The binder covers a stretch of deoxycytidylate deaminase made of a long helix near the N-terminus, a neighbouring strand and the C-terminal end of the chain. This surface mixes aromatic and aliphatic side chains with scattered polar and charged groups.

Target sequence: METKRLAWDEYFAAQALLIANRSTCKRARVGAVLVKDNKVISTGYNGSVSGTEHCIDHECLVVDGHCVRTLHAEVNAILQGAERGVPKGFTAYVTHFPCLNCTKQLLQVGCKRVVYINQYRIDEYAEYLYREKEVELVHLPLEEVKSAIAETDFI

Starting binder, a 69-residue minibinder: GKAEFIRRLKEKLLERYDEEDAEDALLLAVMIYEAMADDDDFSYDENFEEILQMAISDYDFILEVRENQ

A model of the two together, with the target as the first chain:
């Protein structure tokens, strides 16, 4: 991995972490940033539909082991970009490896590279789809992102 | 030098954001600086405005998510 590419990946991964802090989900805070040519296209976090109840103020709404109240960060990022369109060939920086449904949506809108921090559970069919579409998967461990932040000399 | 550069960035960011948001935006600006400073021809003066505007633009996207999501 080239040193310059890693530094920019760390930068945009840090943004995904900042976005995740906006999440109202009690179970997991997830952030996503879509980037092309080092320019942010759109961002999103897992949250309730705009103008409805937030999980931070209410009990989790779980059906069959899945939260049904919130939209996933990746979906919200795609939807935020809808007004201008999402250009093909972007990189998705995500705090968590995309679930199968988000994987399908990212691929359908033209994602070419995914940088993920948390690899808790990687769906085998999602991996197959990324391989078939020749999408690069990059694991950037949280420790590496935190180290880059800590090594930043500010103040 | 670098310390003055960072102090100038923080000054400008505080003109736009409250202290908490300015600190987050400053983190982004410093990370942009670190990514760019690996170039042999890096100049603080020539890159100040670019780094500042990129950090602002990116952080405003983060704030926009809060308002629109």
């Amino acid at each position: 991995m080239e040193t310059k590419r890693l530094a920019w990946d760390e930068y945009f991964a840090a943004q995904a972490l900042l976005i995740a802090n906006r999440s109202t989900c009690k179970r997991a805070r997830v952030g996503a940033v879509l980037v092309k040519d080092n320019k942010v296209i759109s961002t999103g976090y897992n949250g309730s539909v705009s103008g409805t109840e937030h999980c931070i103020d209410h009990e989790c709404l779980v059906v069959d082991g899945h939260c049904v109240r919130t939209l996933h960060a990746e979906v919200n990022a795609i939807l935020q970009g809808a007004e201008r369109g999402v250009p093909k060939g972007f990189t998705a920086y995500v705090t968590h490896f995309p679930c199968l449904n988000c994987t399908k949506q990212l691929l359908q809108v033209g994602c070419k590279r995914v940088v993920y921090i948390n690899q808790y559970r990687i769906d085998e069919y999602a991996e197959y789809l990324y391989r078939e579409k020749e999408v690069e998967l990059v694991h950037l461990p949280l420790e590496e992102v935190k180290s880059a932040i800590a090594e930043t000399d500010f103040i | 030098g670098k310390a003055e550069f960072i102090r100038r960035l923080k000054e400008k960011l505080l003109e736009r954001y409250d202290e908490e948001d300015a600190e987050d935006a400053l983190l982004l600006a410093v990370m942009i600086y670190e990514a760019m400073a690996d170039d042999d021809d890096f100049s603080y003066d020539e890159n100040f405005e670019e780094i500042l505007q990129m950090a602002i633009s990116d952080y405003d996207f983060i704030l926009e998510v809060r308002e629109n999501q």

The structures here are computed, and each reported effect rests on a model's rating of the interface, not on measurement. Every design is made from, and compared with, the parent, meaning the best binder so far. Mutations are always in the binder.

What does R66L do in the binder's third helix?

Prediction: It boosts binding and becomes the parent. The arginine lay against target R22, placing two positive charges together. Leucine keeps that contact and adds target Y45, while binder D24 gains a salt bridge to R22. Relief of charge repulsion is a likely reason.

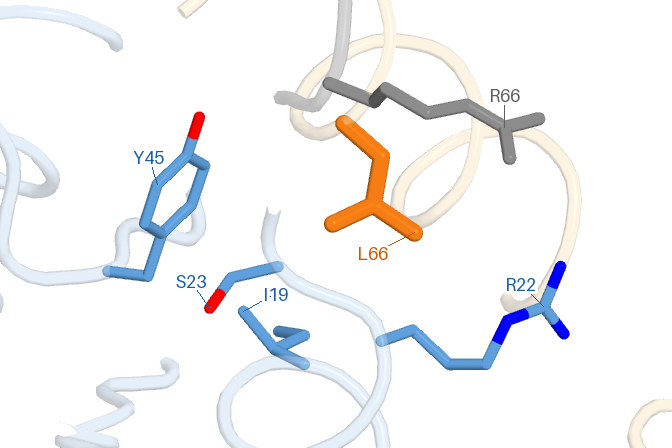
R66L near target R22 and Y45, with the old side chain gray, the new one orange and target residues blue. The close-ups each come from a single predicted structure, whose polar contacts are dashed; the discussion ignores those that don't recur across predictions.

How does L26V/L27F fare in the second helix?

Prediction: The design ranks worse. Both leucines rested on target F154. Valine only grazes target I155, and phenylalanine keeps target I149 but loses F154. Uncovering that ring may be the cost, though neither mutation can be blamed alone.

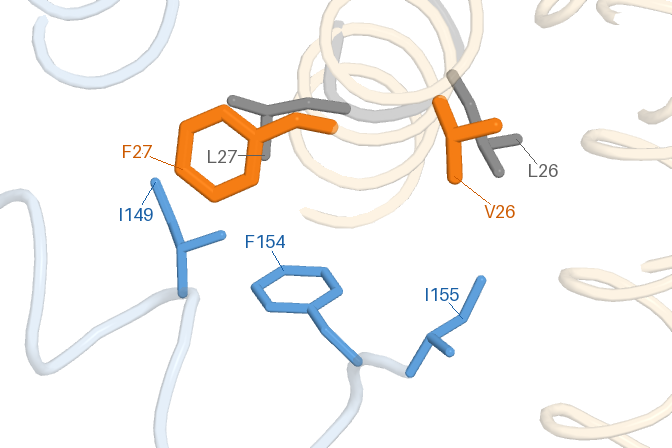
L26V/L27F beside target I149, F154 and I155.

What follows from V65A in the third helix?

Prediction: It ranks better and is carried forward. Valine touched target T43 and Y45, whereas alanine touches only T43. New hydrogen bonds join binder F61's backbone to T43 and binder Q69 to T43's backbone, suggesting that a smaller residue lets the helix settle against the strand.

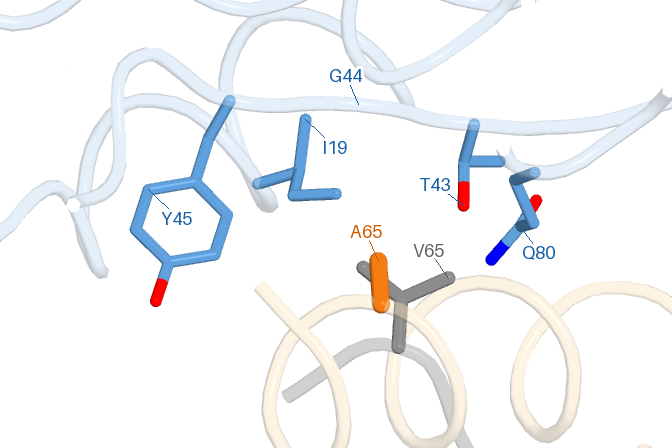
V65A next to target T43 and Y45.

What about I6G/L28V, in the first and second helices?

Prediction: Binding is greatly diminished. Glycine gives up isoleucine's contact with target F154. Leucine 28 spanned target Y11, Q15 and L18, but valine reaches only Y11. Lost packing and glycine's tendency to loosen helices could both contribute.

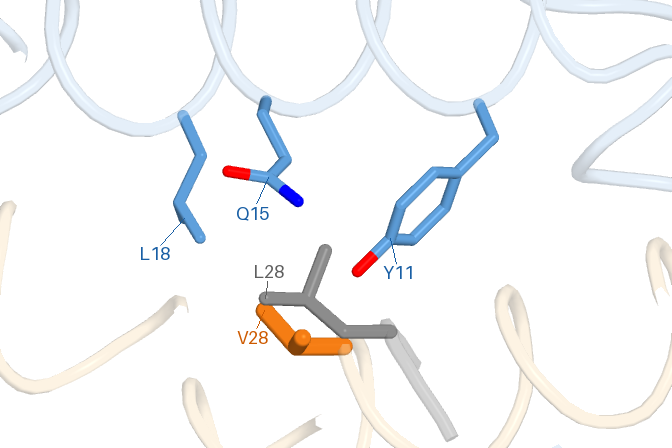
L28V facing target Y11, Q15 and L18.

How does the binder's last residue respond to Q69Y?

Prediction: The design ranks worse. Tyrosine still lies against target Y45 and N76, but glutamine's hydrogen bonds to the backbone of target T43 and Y45 disappear. An amide seems better suited to these backbone groups than a ring.

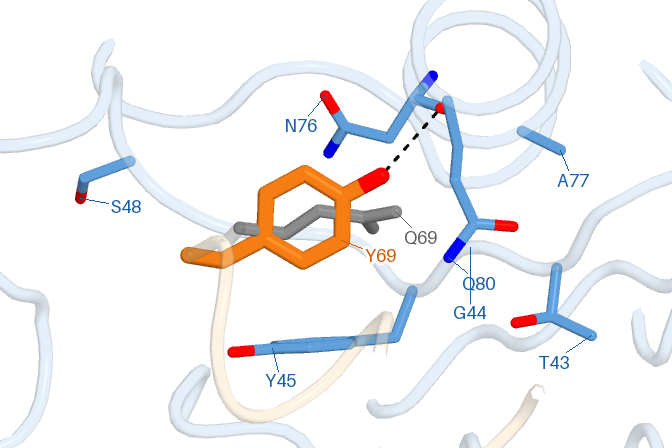
Q69Y among target T43, Y45 and N76.

What is the effect of M31F in the second helix?

Prediction: It diminishes binding. Methionine nestles among target Y11, A14, A148 and I149. Phenylalanine keeps all of these and adds target E10 and T152, so lost contacts do not explain the result. Perhaps a flexible chain fits here more comfortably than a rigid ring.

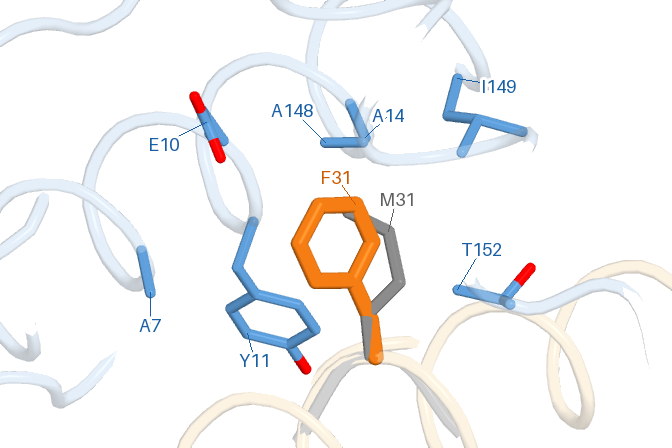
M31F among target Y11, A14, A148 and I149.

Where does K2R, in the first helix, leave the design?

Prediction: It ranks level with the parent, which stays. Lysine leaned on target F154, while arginine hydrogen-bonds to the backbone of target T152, apparently an even trade.

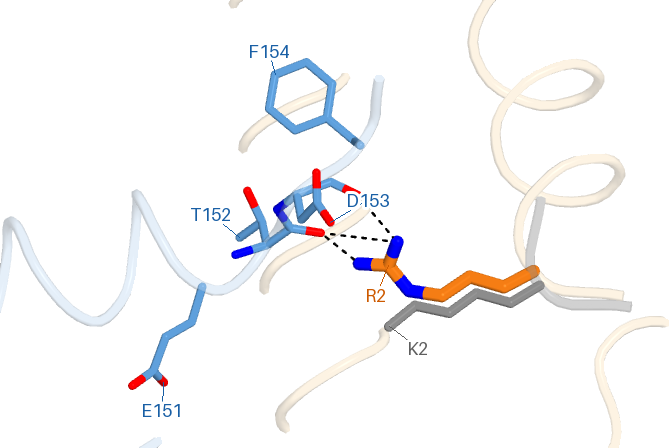
K2R near target T152 and F154.

And A3F, one position along?

Prediction: Binding is essentially unchanged. Neither residue makes a lasting contact with the target, so the added ring has no evident partner.

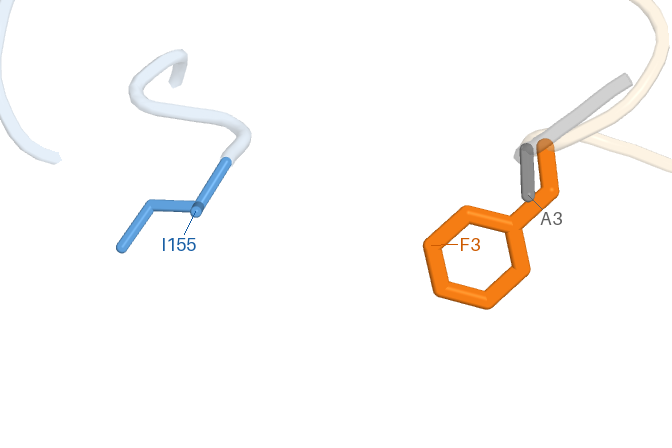
A3F with target I155.

What comes of D38E at the end of the second helix?

Prediction: The ranking holds steady. Aspartate brushes target K4, and the longer glutamate also skims target T3 and A7. The charge is the same and the contacts remain marginal.

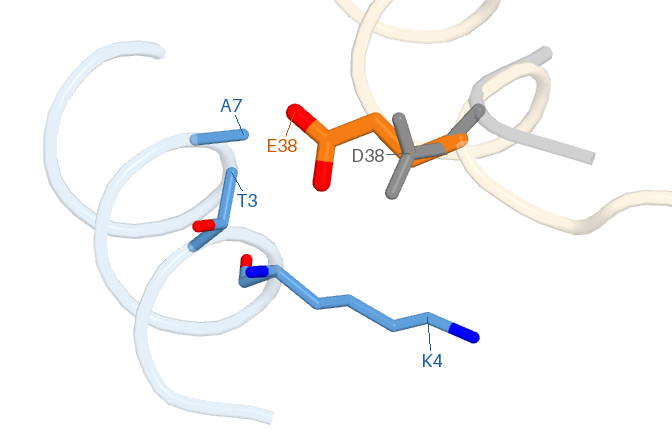
D38E near target T3, K4 and A7.

What happens with L28I/M54I, in the second and third helices?

Prediction: The design ranks far worse. In the parent, leucine covers target Y11, Q15 and L18, and methionine meets target W8. The variant cannot be placed reliably, so its contacts are unknown. Isoleucine branches close to the backbone, which might disturb either site.

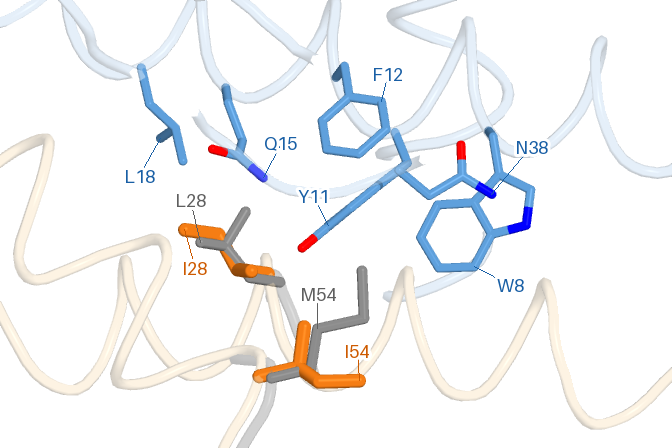
L28I/M54I with target W8, Y11, Q15 and L18.

How does K2R/E64A compare?

Prediction: It ranks about the same. Arginine leaves target F154 and merely skirts target E151, T152 and D153. In the third helix, alanine loses glutamate's salt bridge to target R84 and most of its contact with target Q80, but also removes a negative charge near target E83. These effects may cancel.

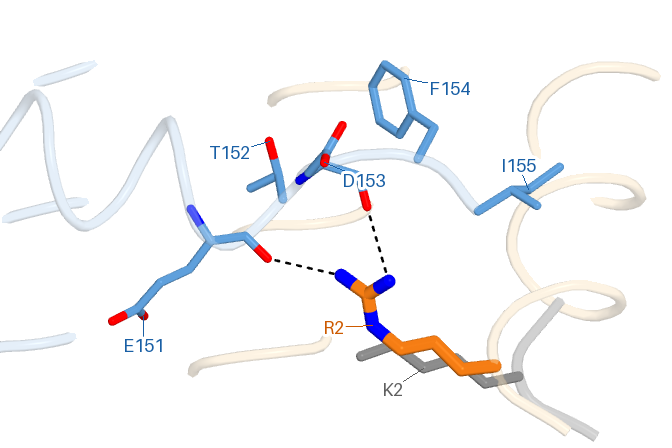
K2R beside target E151, T152, D153 and F154.

What does A65Y/Q69Y bring?

Prediction: Binding is sharply diminished. Tyrosine 65 extends from target T43 to G44, Y45 and Q80, while tyrosine 69 shifts toward target S50 and loses glutamine's side-chain hydrogen bonds. Binder F61's backbone bond to T43 also goes. Q69Y alone cost less, so bulk at 65 probably adds harm by propping the helix off the strand.

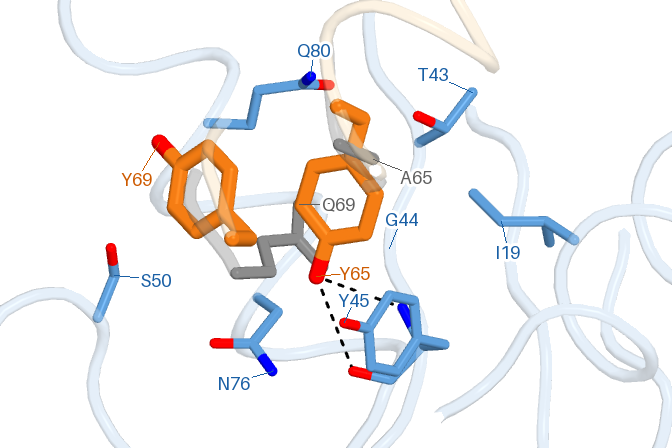
A65Y/Q69Y near target T43, Y45, S50 and Q80.

What if the first helix carries K2L?

Prediction: The ranking barely moves. Leucine loses lysine's contact with target F154 and finds no stable replacement, suggesting that this contact contributes little.

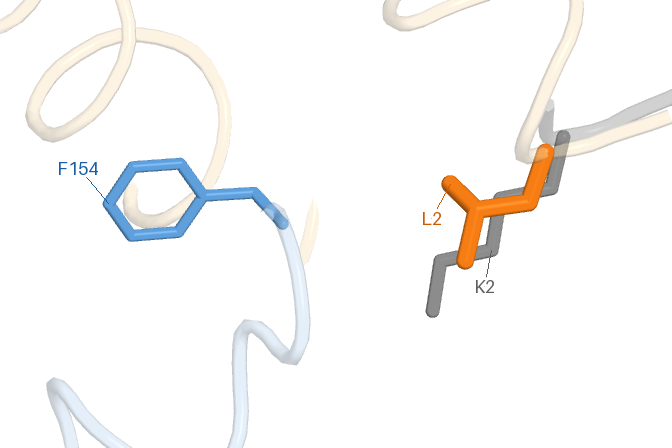
K2L with target F154.

How about I6V, in the same helix?

Prediction: There is no appreciable change in binding. The shorter valine no longer reaches target F154, so this contact too appears dispensable. That hints that I6G/L28V suffered from its valine or from glycine's flexibility.

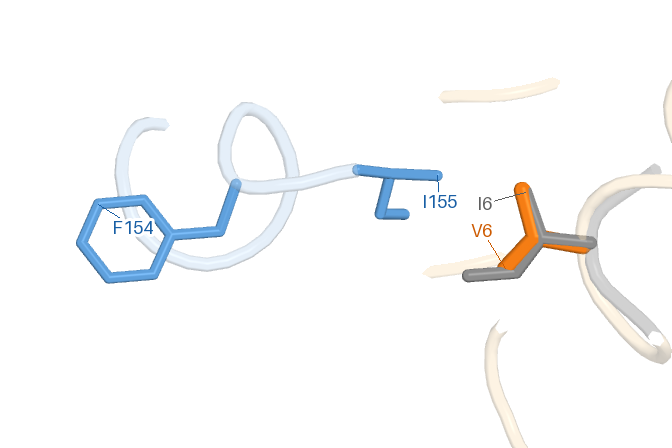
I6V near target F154 and I155.

What does D58V do in the third helix?

Prediction: It ranks far worse. Aspartate hydrogen-bonds to target Y11 and Q15 and lies against target V40. The variant has no dependable modelled position, but valine's side chain cannot form such bonds and would plausibly leave those polar groups without a partner.

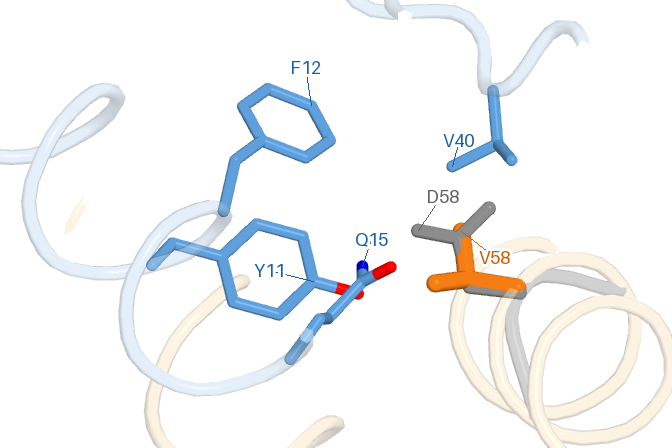
D58V laid onto the parent's pose, with target Y11, Q15 and V40.

How does L28Q play out in the second helix?

Prediction: It greatly diminishes binding. Glutamine retains target Y11 and Q15 but loses target L18. This single mutation suggests that leucine's nonpolar reach matters, in keeping with the poor rankings of the pairs containing L28V and L28I.

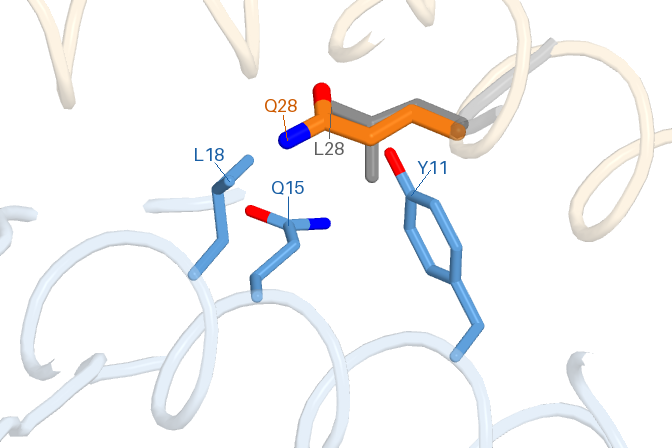
L28Q facing target Y11, Q15 and L18.

What results from M31R/F61K?

Prediction: The design ranks much worse. Arginine 31 hydrogen-bonds to the backbone of target V145 but loses target A148. In the third helix, phenylalanine 61 covered target V40, I41 and S42, whereas lysine retains only V40, adding a hydrogen bond to its backbone. Both put charge on largely nonpolar patches, a likely penalty that cannot be divided between them.

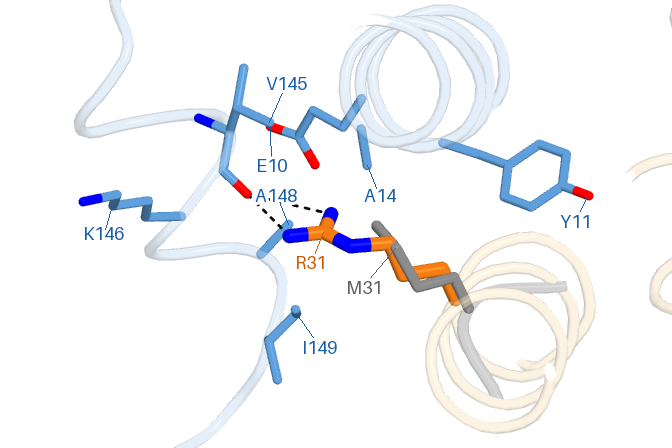
M31R among target Y11, A14, V145, A148 and I149.

Where does K2R/A35I land?

Prediction: It boosts binding and becomes the parent. Arginine trades target F154 for hydrogen bonds to the backbone of target T152 and D153. In the second helix, isoleucine keeps alanine's contacts with target A7 and W8 and adds packing and a backbone hydrogen bond to target K4, although binder M36 loses W8. K2R alone was neutral, so fuller packing at 35 probably supplies the gain.

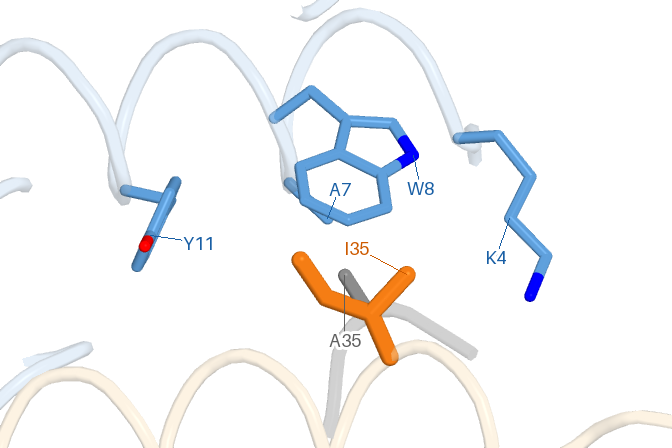
A35I against target K4, A7 and W8.

What does I35Q do at that site?

Prediction: It ranks far worse. Glutamine touches target W8 and hydrogen-bonds to the backbone of target A7, but loses isoleucine's packing against K4 and A7. A polar tip seems a poor substitute for nonpolar cover here.

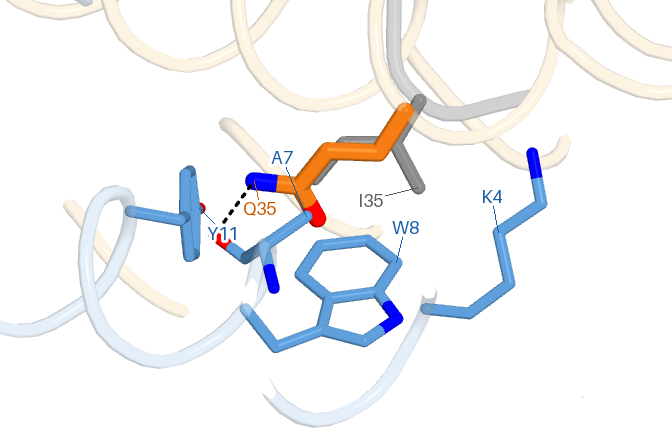
I35Q beside target K4, A7 and W8.

The best design overall carries K2R/A35I/V65A/R66L. It ranks far better than the start, and its interface is predicted with confidence.

Final sequence: GRAEFIRRLKEKLLERYDEEDAEDALLLAVMIYEIMADDDDFSYDENFEEILQMAISDYDFILEALENQ

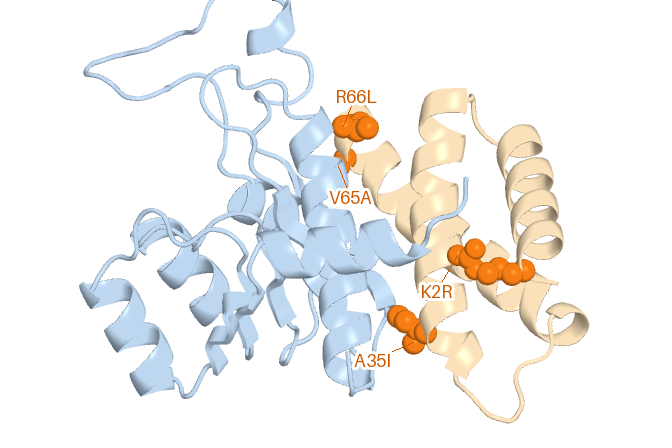
The final complex, with the target pale blue, the binder pale orange and side chains that differ from the start as orange spheres.

What does this target want from a binder? Along its N-terminal helix, the predictions favor nonpolar side chains of the appropriate shape: isoleucine at binder 35 over target K4, A7 and W8, leucine at 28 across target Y11, Q15 and L18, and methionine at 31 between that helix and the C-terminal one. Within this patch, they favor aspartate at 58 to hydrogen-bond with target Y11 and Q15.

Along the strand, they favor a small residue at binder 65, glutamine at 69 to meet the target's backbone, and leucine at 66 beside target R22. Keeping F61 on the strand and L26 and L27 on target F154 also looks prudent, though these were changed only in pairs. Binder positions 2, 3, 6, 38 and 64 tolerate some substitution.

The changes to avoid, by these predictions, are glutamine at 28 or 35, valine at 58, aromatic rings at 31, 65 or 69, and positive charge beside target R22.